Interviewer: The target is a CDC48 N-terminal subdomain domain-containing protein from Thermoprotei: MYVVSEKAAEEGKKRDIKALVAVIPPATQLRKREGPKVKERRIRVRLKPDIKEGELHISPSLAQELSIKEVAELSVPGKKKMRFKAVLDDKVPVNEVWVSEEVMKERGVADNTLATVRGA

The starting design is a 94-residue minibinder: SEEILIDLITDLIYEYVQEHEAQVANEIKHLEKKRGGKKLSKKEILKVKESIGEDLMKMMRRDLLYIASSQGYVLSPEQIMGYRNIYYKFIGLN

How does it sit?

Designer: Every structure and binding outcome here is a computed prediction, and none has been measured. The binder's first helix runs along the target's helix bearing Lys14, Ile17 and Lys18, then reaches the target's Arg42, Arg44 and Lys79 with acidic side chains. The second helix covers target Pro77 and Leu114. The following loop lies by target Ala27 to Leu30, and the third helix rests on target Leu20, Val21 and Ile24.

Interviewer: Does the Y14L+A68W candidate show enhanced affinity over the start?

Designer: Yes, predicted affinity is enhanced, making it the current lead. In the first helix, Leu14 keeps the tyrosine's contacts with target Lys13, Lys14 and Ile17 but releases Glu10. In the second, Trp68 reaches target Ala27, where alanine had no stable partner. Either hydrophobic side chain could explain the gain.

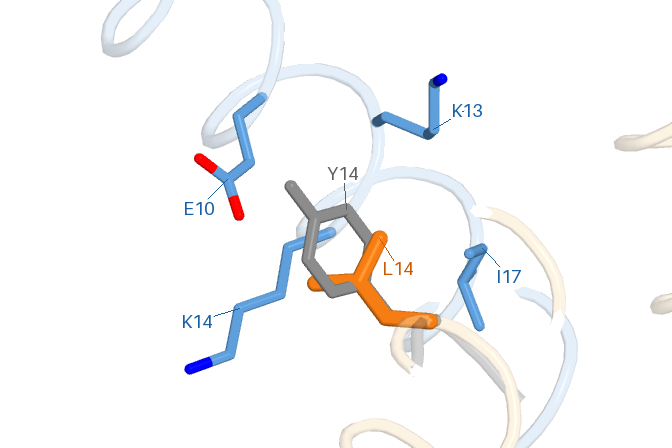
Y14L beside target Glu10, Lys13, Lys14 and Ile17, with the old side chain gray, the new one orange and target residues blue. Here and below, any dashes link polar atoms that lie close in one sampled model; some don't hold up in repeat predictions, and the text doesn't count them.

Interviewer: Does E27Q+L31E+V74L push affinity up or down?

Designer: Sharply down, in the prediction. Gln27 reduces a salt bridge with target Lys79 to a hydrogen bond, a plausible cost. Glu31 finds no lasting partner, while the loop's Leu74 adds target Arg33 to its contact with Arg31.

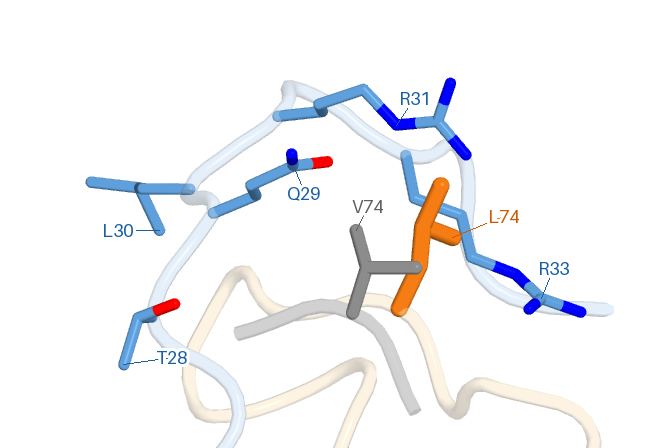
V74L near target Arg31 and Arg33.

Interviewer: Characterise the binding outcome of L14I+D55L.

Designer: Impaired binding is predicted. Ile14 loses target Lys13, and Leu55 in the second helix cannot make aspartate's hydrogen bond to the backbone of target Gly78. Either loss may matter.

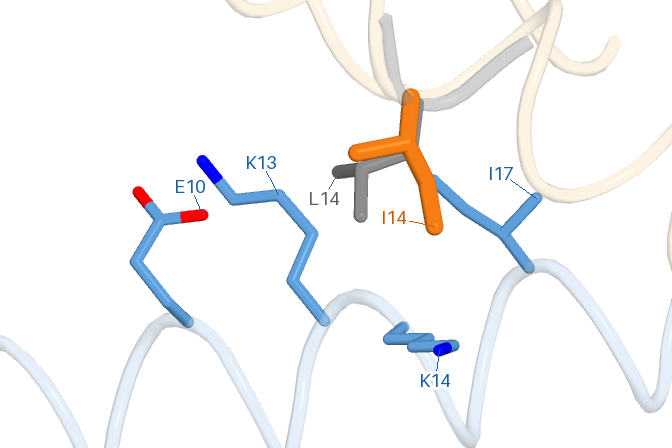
L14I beside target Lys13, Lys14 and Ile17.

Interviewer: Any binding benefit from S69F+Y83F+F90L?

Designer: No predicted benefit and no harm, so the current lead stays. Phe69 gains target Gly35 and Pro36, and Phe83 holds target Ile24 as tyrosine did. The smaller Leu90 keeps target Ile17 but loses Lys13, Asp16 and Leu20. Gains and losses may cancel.

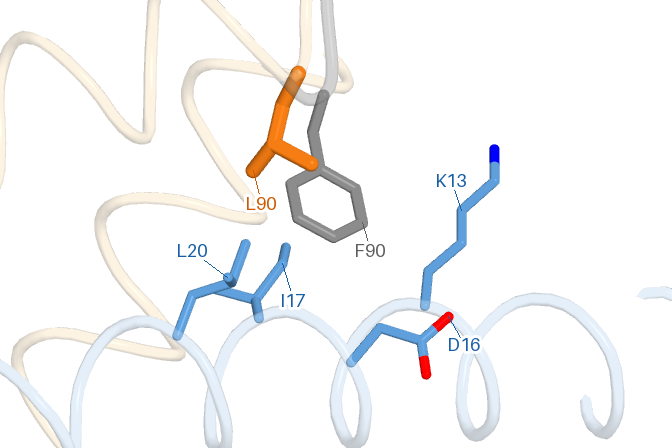
F90L with target Lys13, Asp16, Ile17 and Leu20.

Interviewer: Is affinity enhanced by D7Y+D55L+M59Y?

Designer: No, modelled affinity is greatly diminished. Tyr7 trades a salt bridge with target Lys18 for a hydrogen bond and packing, and Leu55 disengages. Tyr59 lies against target Gly78, leaving methionine's place on target Arg42, Leu114 and Ala115. The binder shifts, perhaps to accommodate the ring, and its Glu15 and Glu19 lose salt bridges.

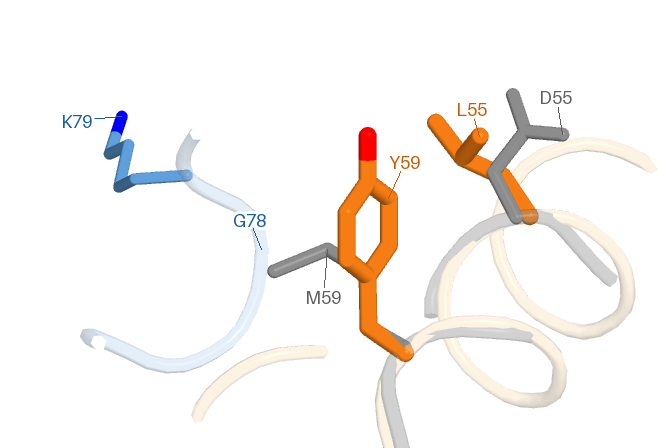
M59Y and D55L near target Gly78 and Lys79, with the old binder laid onto the new pose.

Interviewer: In your opinion, which way does S51K+R62D+S69E move affinity?

Designer: Neither direction, the predictions suggest, and it isn't kept. Lys51 and Glu69 only graze the target. Asp62 replaces a salt bridge to target Glu40 with a close pair of negative charges. That looks unfavourable, so the bridge may be dispensable, or the other mutations may compensate.

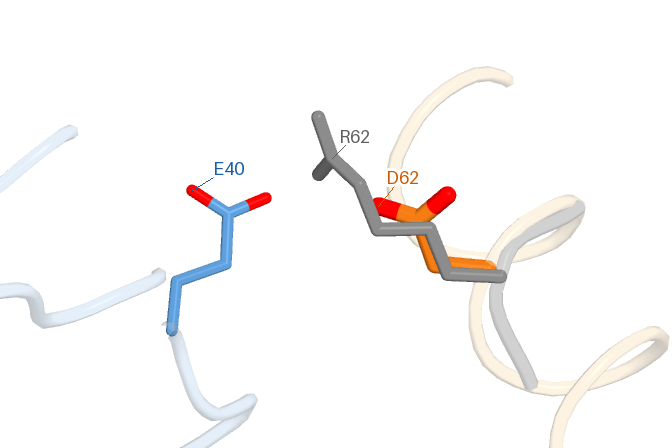
R62D beside target Glu40.

Interviewer: How would you characterise Y16D+V74E?

Designer: Improved predicted binding, and both mutations join the current lead. Asp16 exchanges tyrosine's packing against target Leu114 for a salt bridge with target Arg42. Valine at 74 simply leaned on target Arg31; glutamate also pairs with its charge, touches target Leu30 and makes a backbone hydrogen bond with target Thr28. Both acids meet arginines, though their contributions can't be separated.

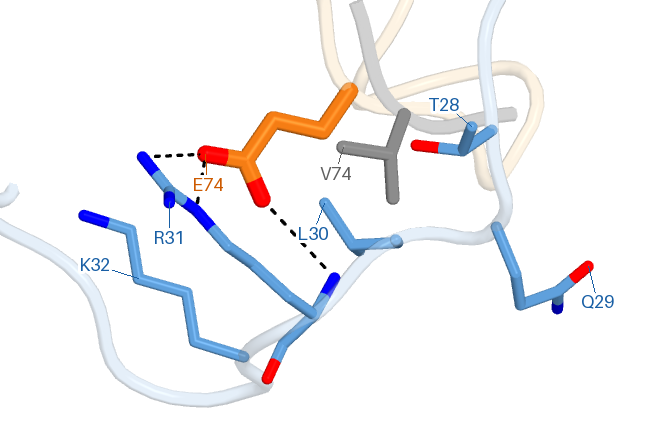
V74E along target Thr28 to Lys32.

Interviewer: Any benefit from E15K+R62Q+E74A?

Designer: None, it's a predicted liability. Lys15 gives up salt bridges with target Arg42 and Arg44 and brings a positive charge near the former. Gln62 hydrogen-bonds to target Glu40 without the charge pairing, and Ala74 loses glutamate's hold on the target's loop. Poorer charge matching is the likely cause.

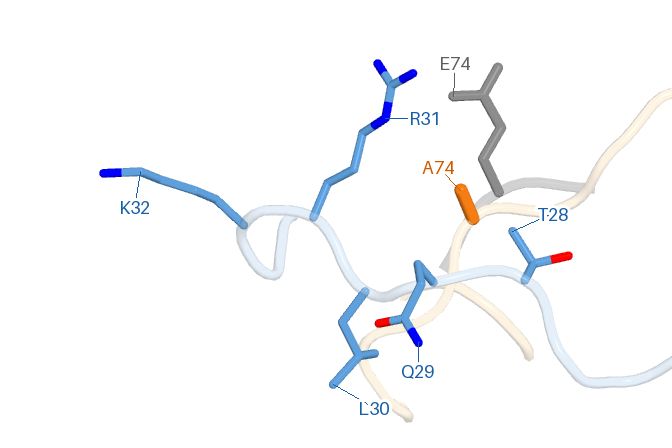
E74A along target Thr28 to Lys32.

Interviewer: Does D16Y+H30F enhance affinity over the current lead?

Designer: No, computed affinity is much diminished. Tyr16 rests on target Pro77 and forfeits the bridge to target Arg42, while Phe30 loses histidine's contact with target Gly108. This fits a useful role for Asp16 without isolating it.

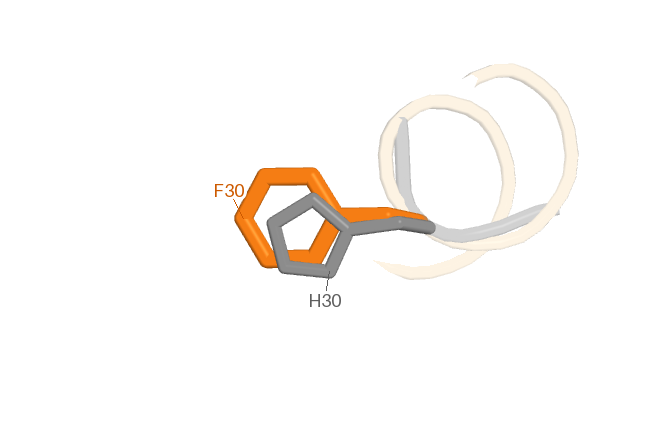
H30F, with the old binder laid onto the new pose and no target residue close enough to draw.

Interviewer: Up or down for D16Y+Q18L+Q79N?

Designer: Far down in predicted affinity. Tyr16 hydrogen-bonds to target Arg42 but cannot pair with its charge, and Leu18 loses a hydrogen bond to target Glu10. In the third helix, the shorter Asn79 still bonds to the backbone of target Pro25, but no longer reaches Ile24, Pro26 or Ala27 around it.

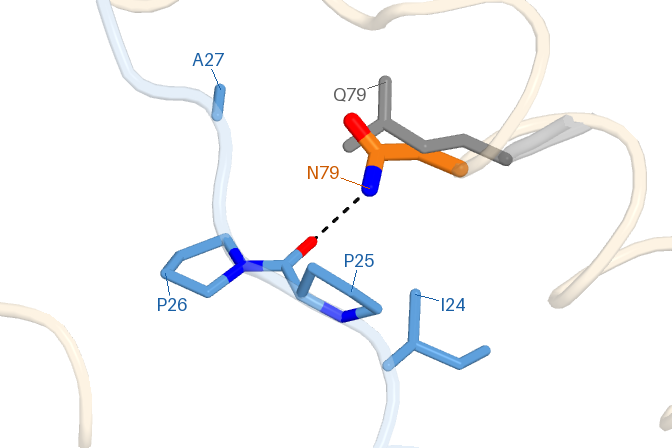
Q79N beside target Ile24 to Ala27.

Interviewer: What is the binding outcome of L14W+M59D?

Designer: Severely impaired, as modelled. Trp14 retains leucine's contacts and adds target Glu10. Asp59 touches target Arg42 but abandons Pro77, Leu114 and Ala115, and binder Glu15 loses its salt bridges. I suspect a charge suits methionine's hydrophobic site poorly, though tryptophan's bulk could contribute.

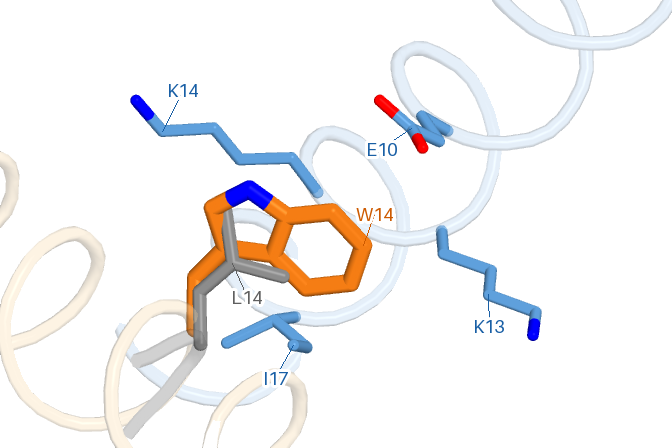
L14W with target Glu10, Lys13, Lys14 and Ile17.

Interviewer: Does binding benefit from E15I+E27R?

Designer: No, it's a large predicted liability. Ile15 merely brushes target Arg42 and Arg44, where glutamate formed salt bridges. Arg27 hydrogen-bonds to the backbone of target Pro77 and Gly78, but faces target Lys79 with a like charge. Both mutations remove acids from a basic surface, which probably explains the drop.

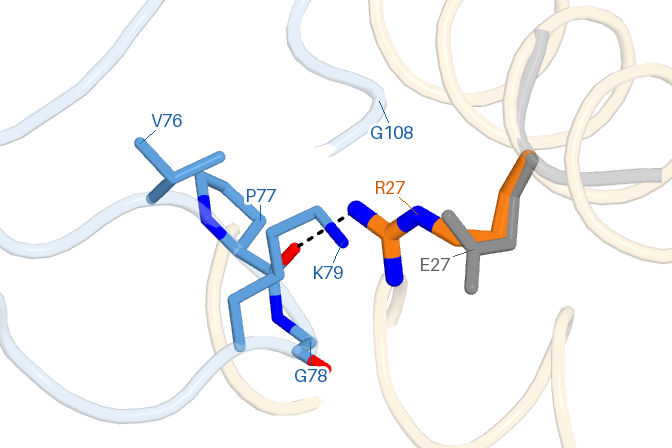
E27R near target Pro77, Gly78 and Lys79.

Interviewer: Does V17I+I52L show enhanced affinity?

Designer: No, it is expected to be greatly diminished. In the current lead, Val17 skims target Lys13 and Ile52 sits on target Pro77. This candidate can't be placed reliably, so contacts don't explain why such conservative mutations cost so much.

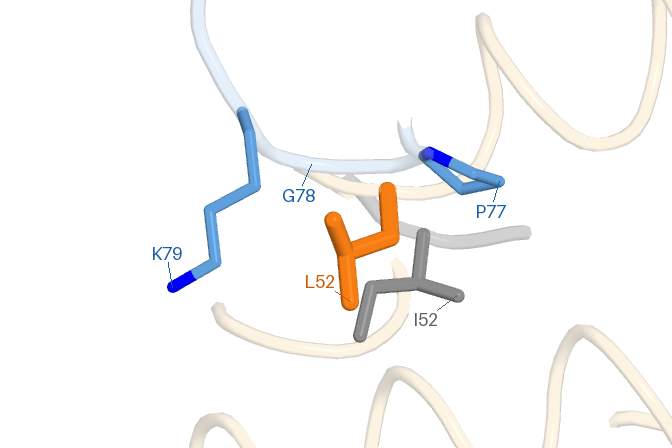
I52L near target Pro77, Gly78 and Lys79, with the candidate laid onto the earlier design's pose.

Interviewer: Which way does Q23F+H30E+M59D push affinity?

Designer: Steeply down, by prediction, with no trustworthy binding arrangement. In the current lead, Gln23 hydrogen-bonds to the backbone of target Leu114, Met59 packs against that same residue, and His30 meets target Gly108. Phenylalanine cannot make that bond and aspartate is a poor substitute for methionine, so either might unseat the binder.

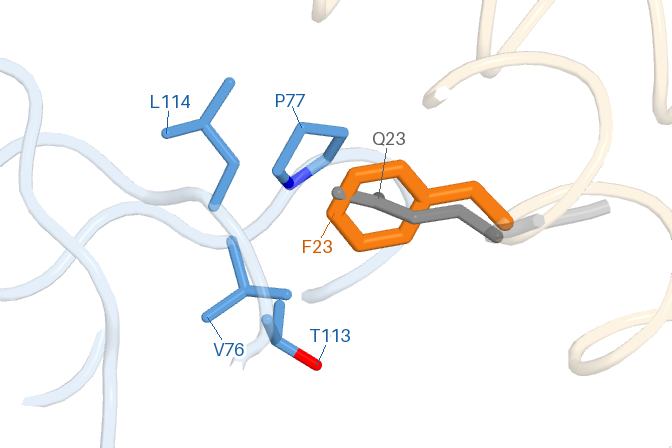
Q23F among target Val76, Pro77, Thr113 and Leu114.

Interviewer: Characterise binding for D7Q+D55F+M59K.

Designer: Heavily impaired in the prediction, and again the placement is too uncertain to read new contacts. The mutations remove the acid facing target Lys18, the hydrogen-bond partner of target Gly78 and the methionine on target Leu114. They also make the binder more positive, which may be unwelcome at this basic site.

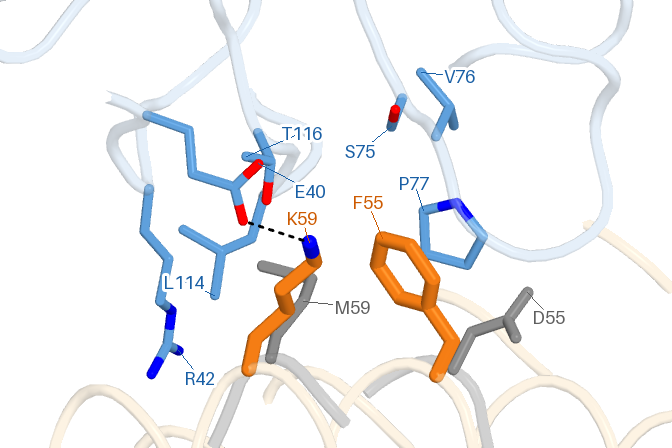
M59K and D55F near target Arg42, Pro77 and Leu114.

Interviewer: Any gain from Q18E+Q23F+R62D?

Designer: None, predicted binding suffers badly. Glu18 and Asp62 turn favourable contacts with target Glu10 and Glu40 into like-charge encounters. Phe23 still packs against the target, but both it and binder Glu19 now lack hydrogen bonds to the backbone of target Leu114. R62D is tolerated in an earlier combination, so suspicion falls more on the other two.

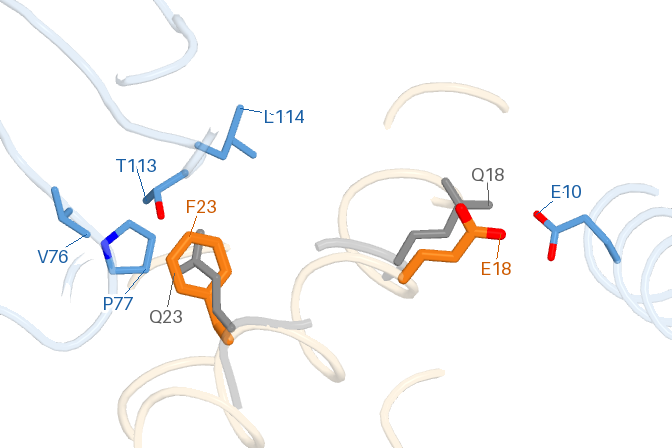
Q23F and Q18E with target Glu10, Pro77, Thr113 and Leu114.

Interviewer: Does E19Y+E27D+H30D enhance affinity?

Designer: No, modelled affinity is strongly diminished. Tyr19 lies on target Thr113 and Leu114 but loses the latter's backbone hydrogen bond and the salt bridge to target Arg44. Asp27 scarcely reaches target Lys79, suggesting that length matters alongside charge, and Asp30 lets go of target Gly108.

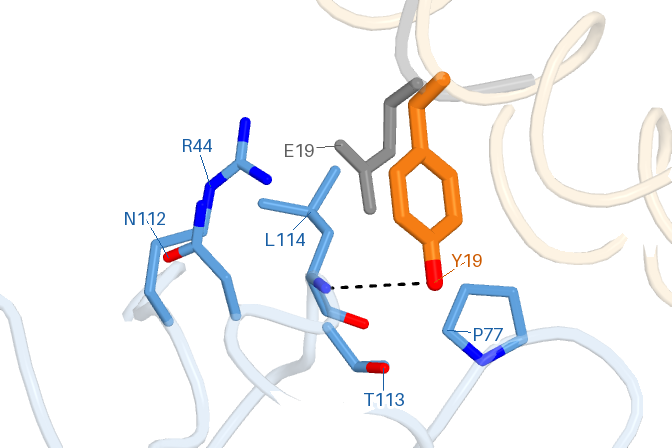
E19Y beside target Arg44, Thr113 and Leu114.

Interviewer: What's your view on D11N+M60L+S76E, up or down?

Designer: Up in predicted affinity, and it becomes the current lead. Asn11 swaps a salt bridge with target Lys14 for a hydrogen bond. Leu60, like the methionine before it, hardly meets target Arg42. In the loop, Glu76 gains a contact with target Gln29 that serine lacked. Elsewhere, binder Leu12 now touches target Arg42, and binder Trp68 adds target Pro26. A subtle resettling may help, but no single mutation can take the credit.

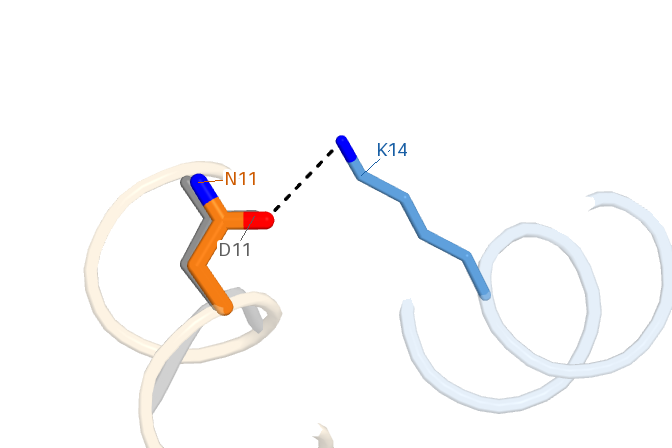
D11N beside target Lys14.

Interviewer: Describe the binding outcome of E15D+R62Y+E74L.

Designer: Impaired binding, as computed. The shorter Asp15 loses target Arg42, Arg44 and Leu114 despite keeping its charge. Tyr62 bonds to the backbone of target Lys39 and Glu40 in place of arginine's salt bridge. Leu74 loses packing on target Arg31 and a backbone hydrogen bond with target Gln29. The new bonds apparently don't repay those losses.

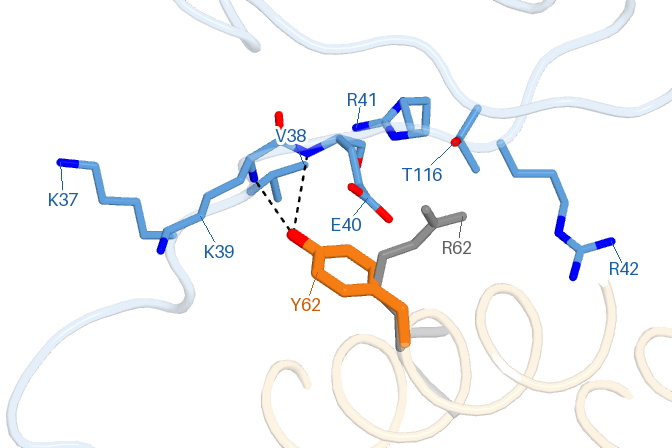
R62Y near target Lys39, Glu40, Arg42 and Thr116.

Interviewer: Which design is best overall?

Designer: The one carrying Y14L+A68W, Y16D+V74E and D11N+M60L+S76E. It is predicted to bind far better than the start, with a confidently modelled interface. Its sequence is: SEEILIDLITNLILEDVQEHEAQVANEIKHLEKKRGGKKLSKKEILKVKESIGEDLMKMLRRDLLYIWSSQGYELEPEQIMGYRNIYYKFIGLN

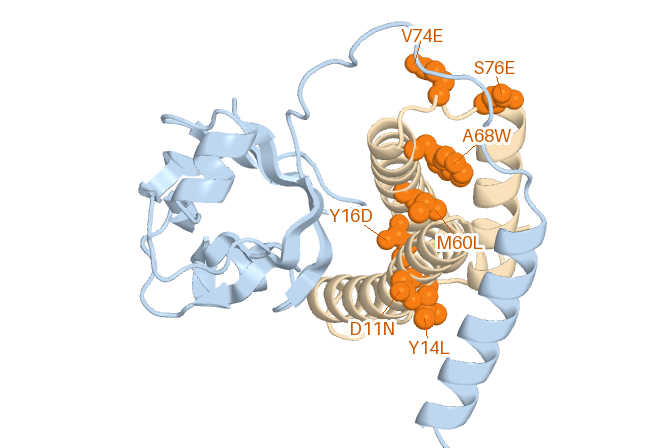
The whole final complex, with the target pale blue, the binder pale orange and side chains that differ from the start as orange spheres.

Interviewer: What does this target want from a binder?

Designer: The mutations come in groups, so individual roles are inferences. The predictions favor a first helix whose acids meet the target's basic residues: Glu15, Asp16 and Glu19 for target Arg42 and Arg44, Glu27 for target Lys79, and Glu3 and Asp7 for target Lys18. At binder positions 15 and 27, glutamate reaches where aspartate falls short.

They also favor flexible, hydrophobic Met59 against target Leu114, and Leu14 against target Ile17. Around these sit polar side chains that bond to the target's backbone, namely binder Gln23, Asp55 and Gln79. Along the target's loop from Pro26 to Arg31, the preferred design offers Trp68, Glu74 and Glu76.

The candidates predicted to fare poorly suggest what to avoid in the binder: a charge or aromatic ring at 59, hydrophobic replacements at 23 or 55, positive charges at 15 or 27, and loss of the acids at 16, 19 or 74.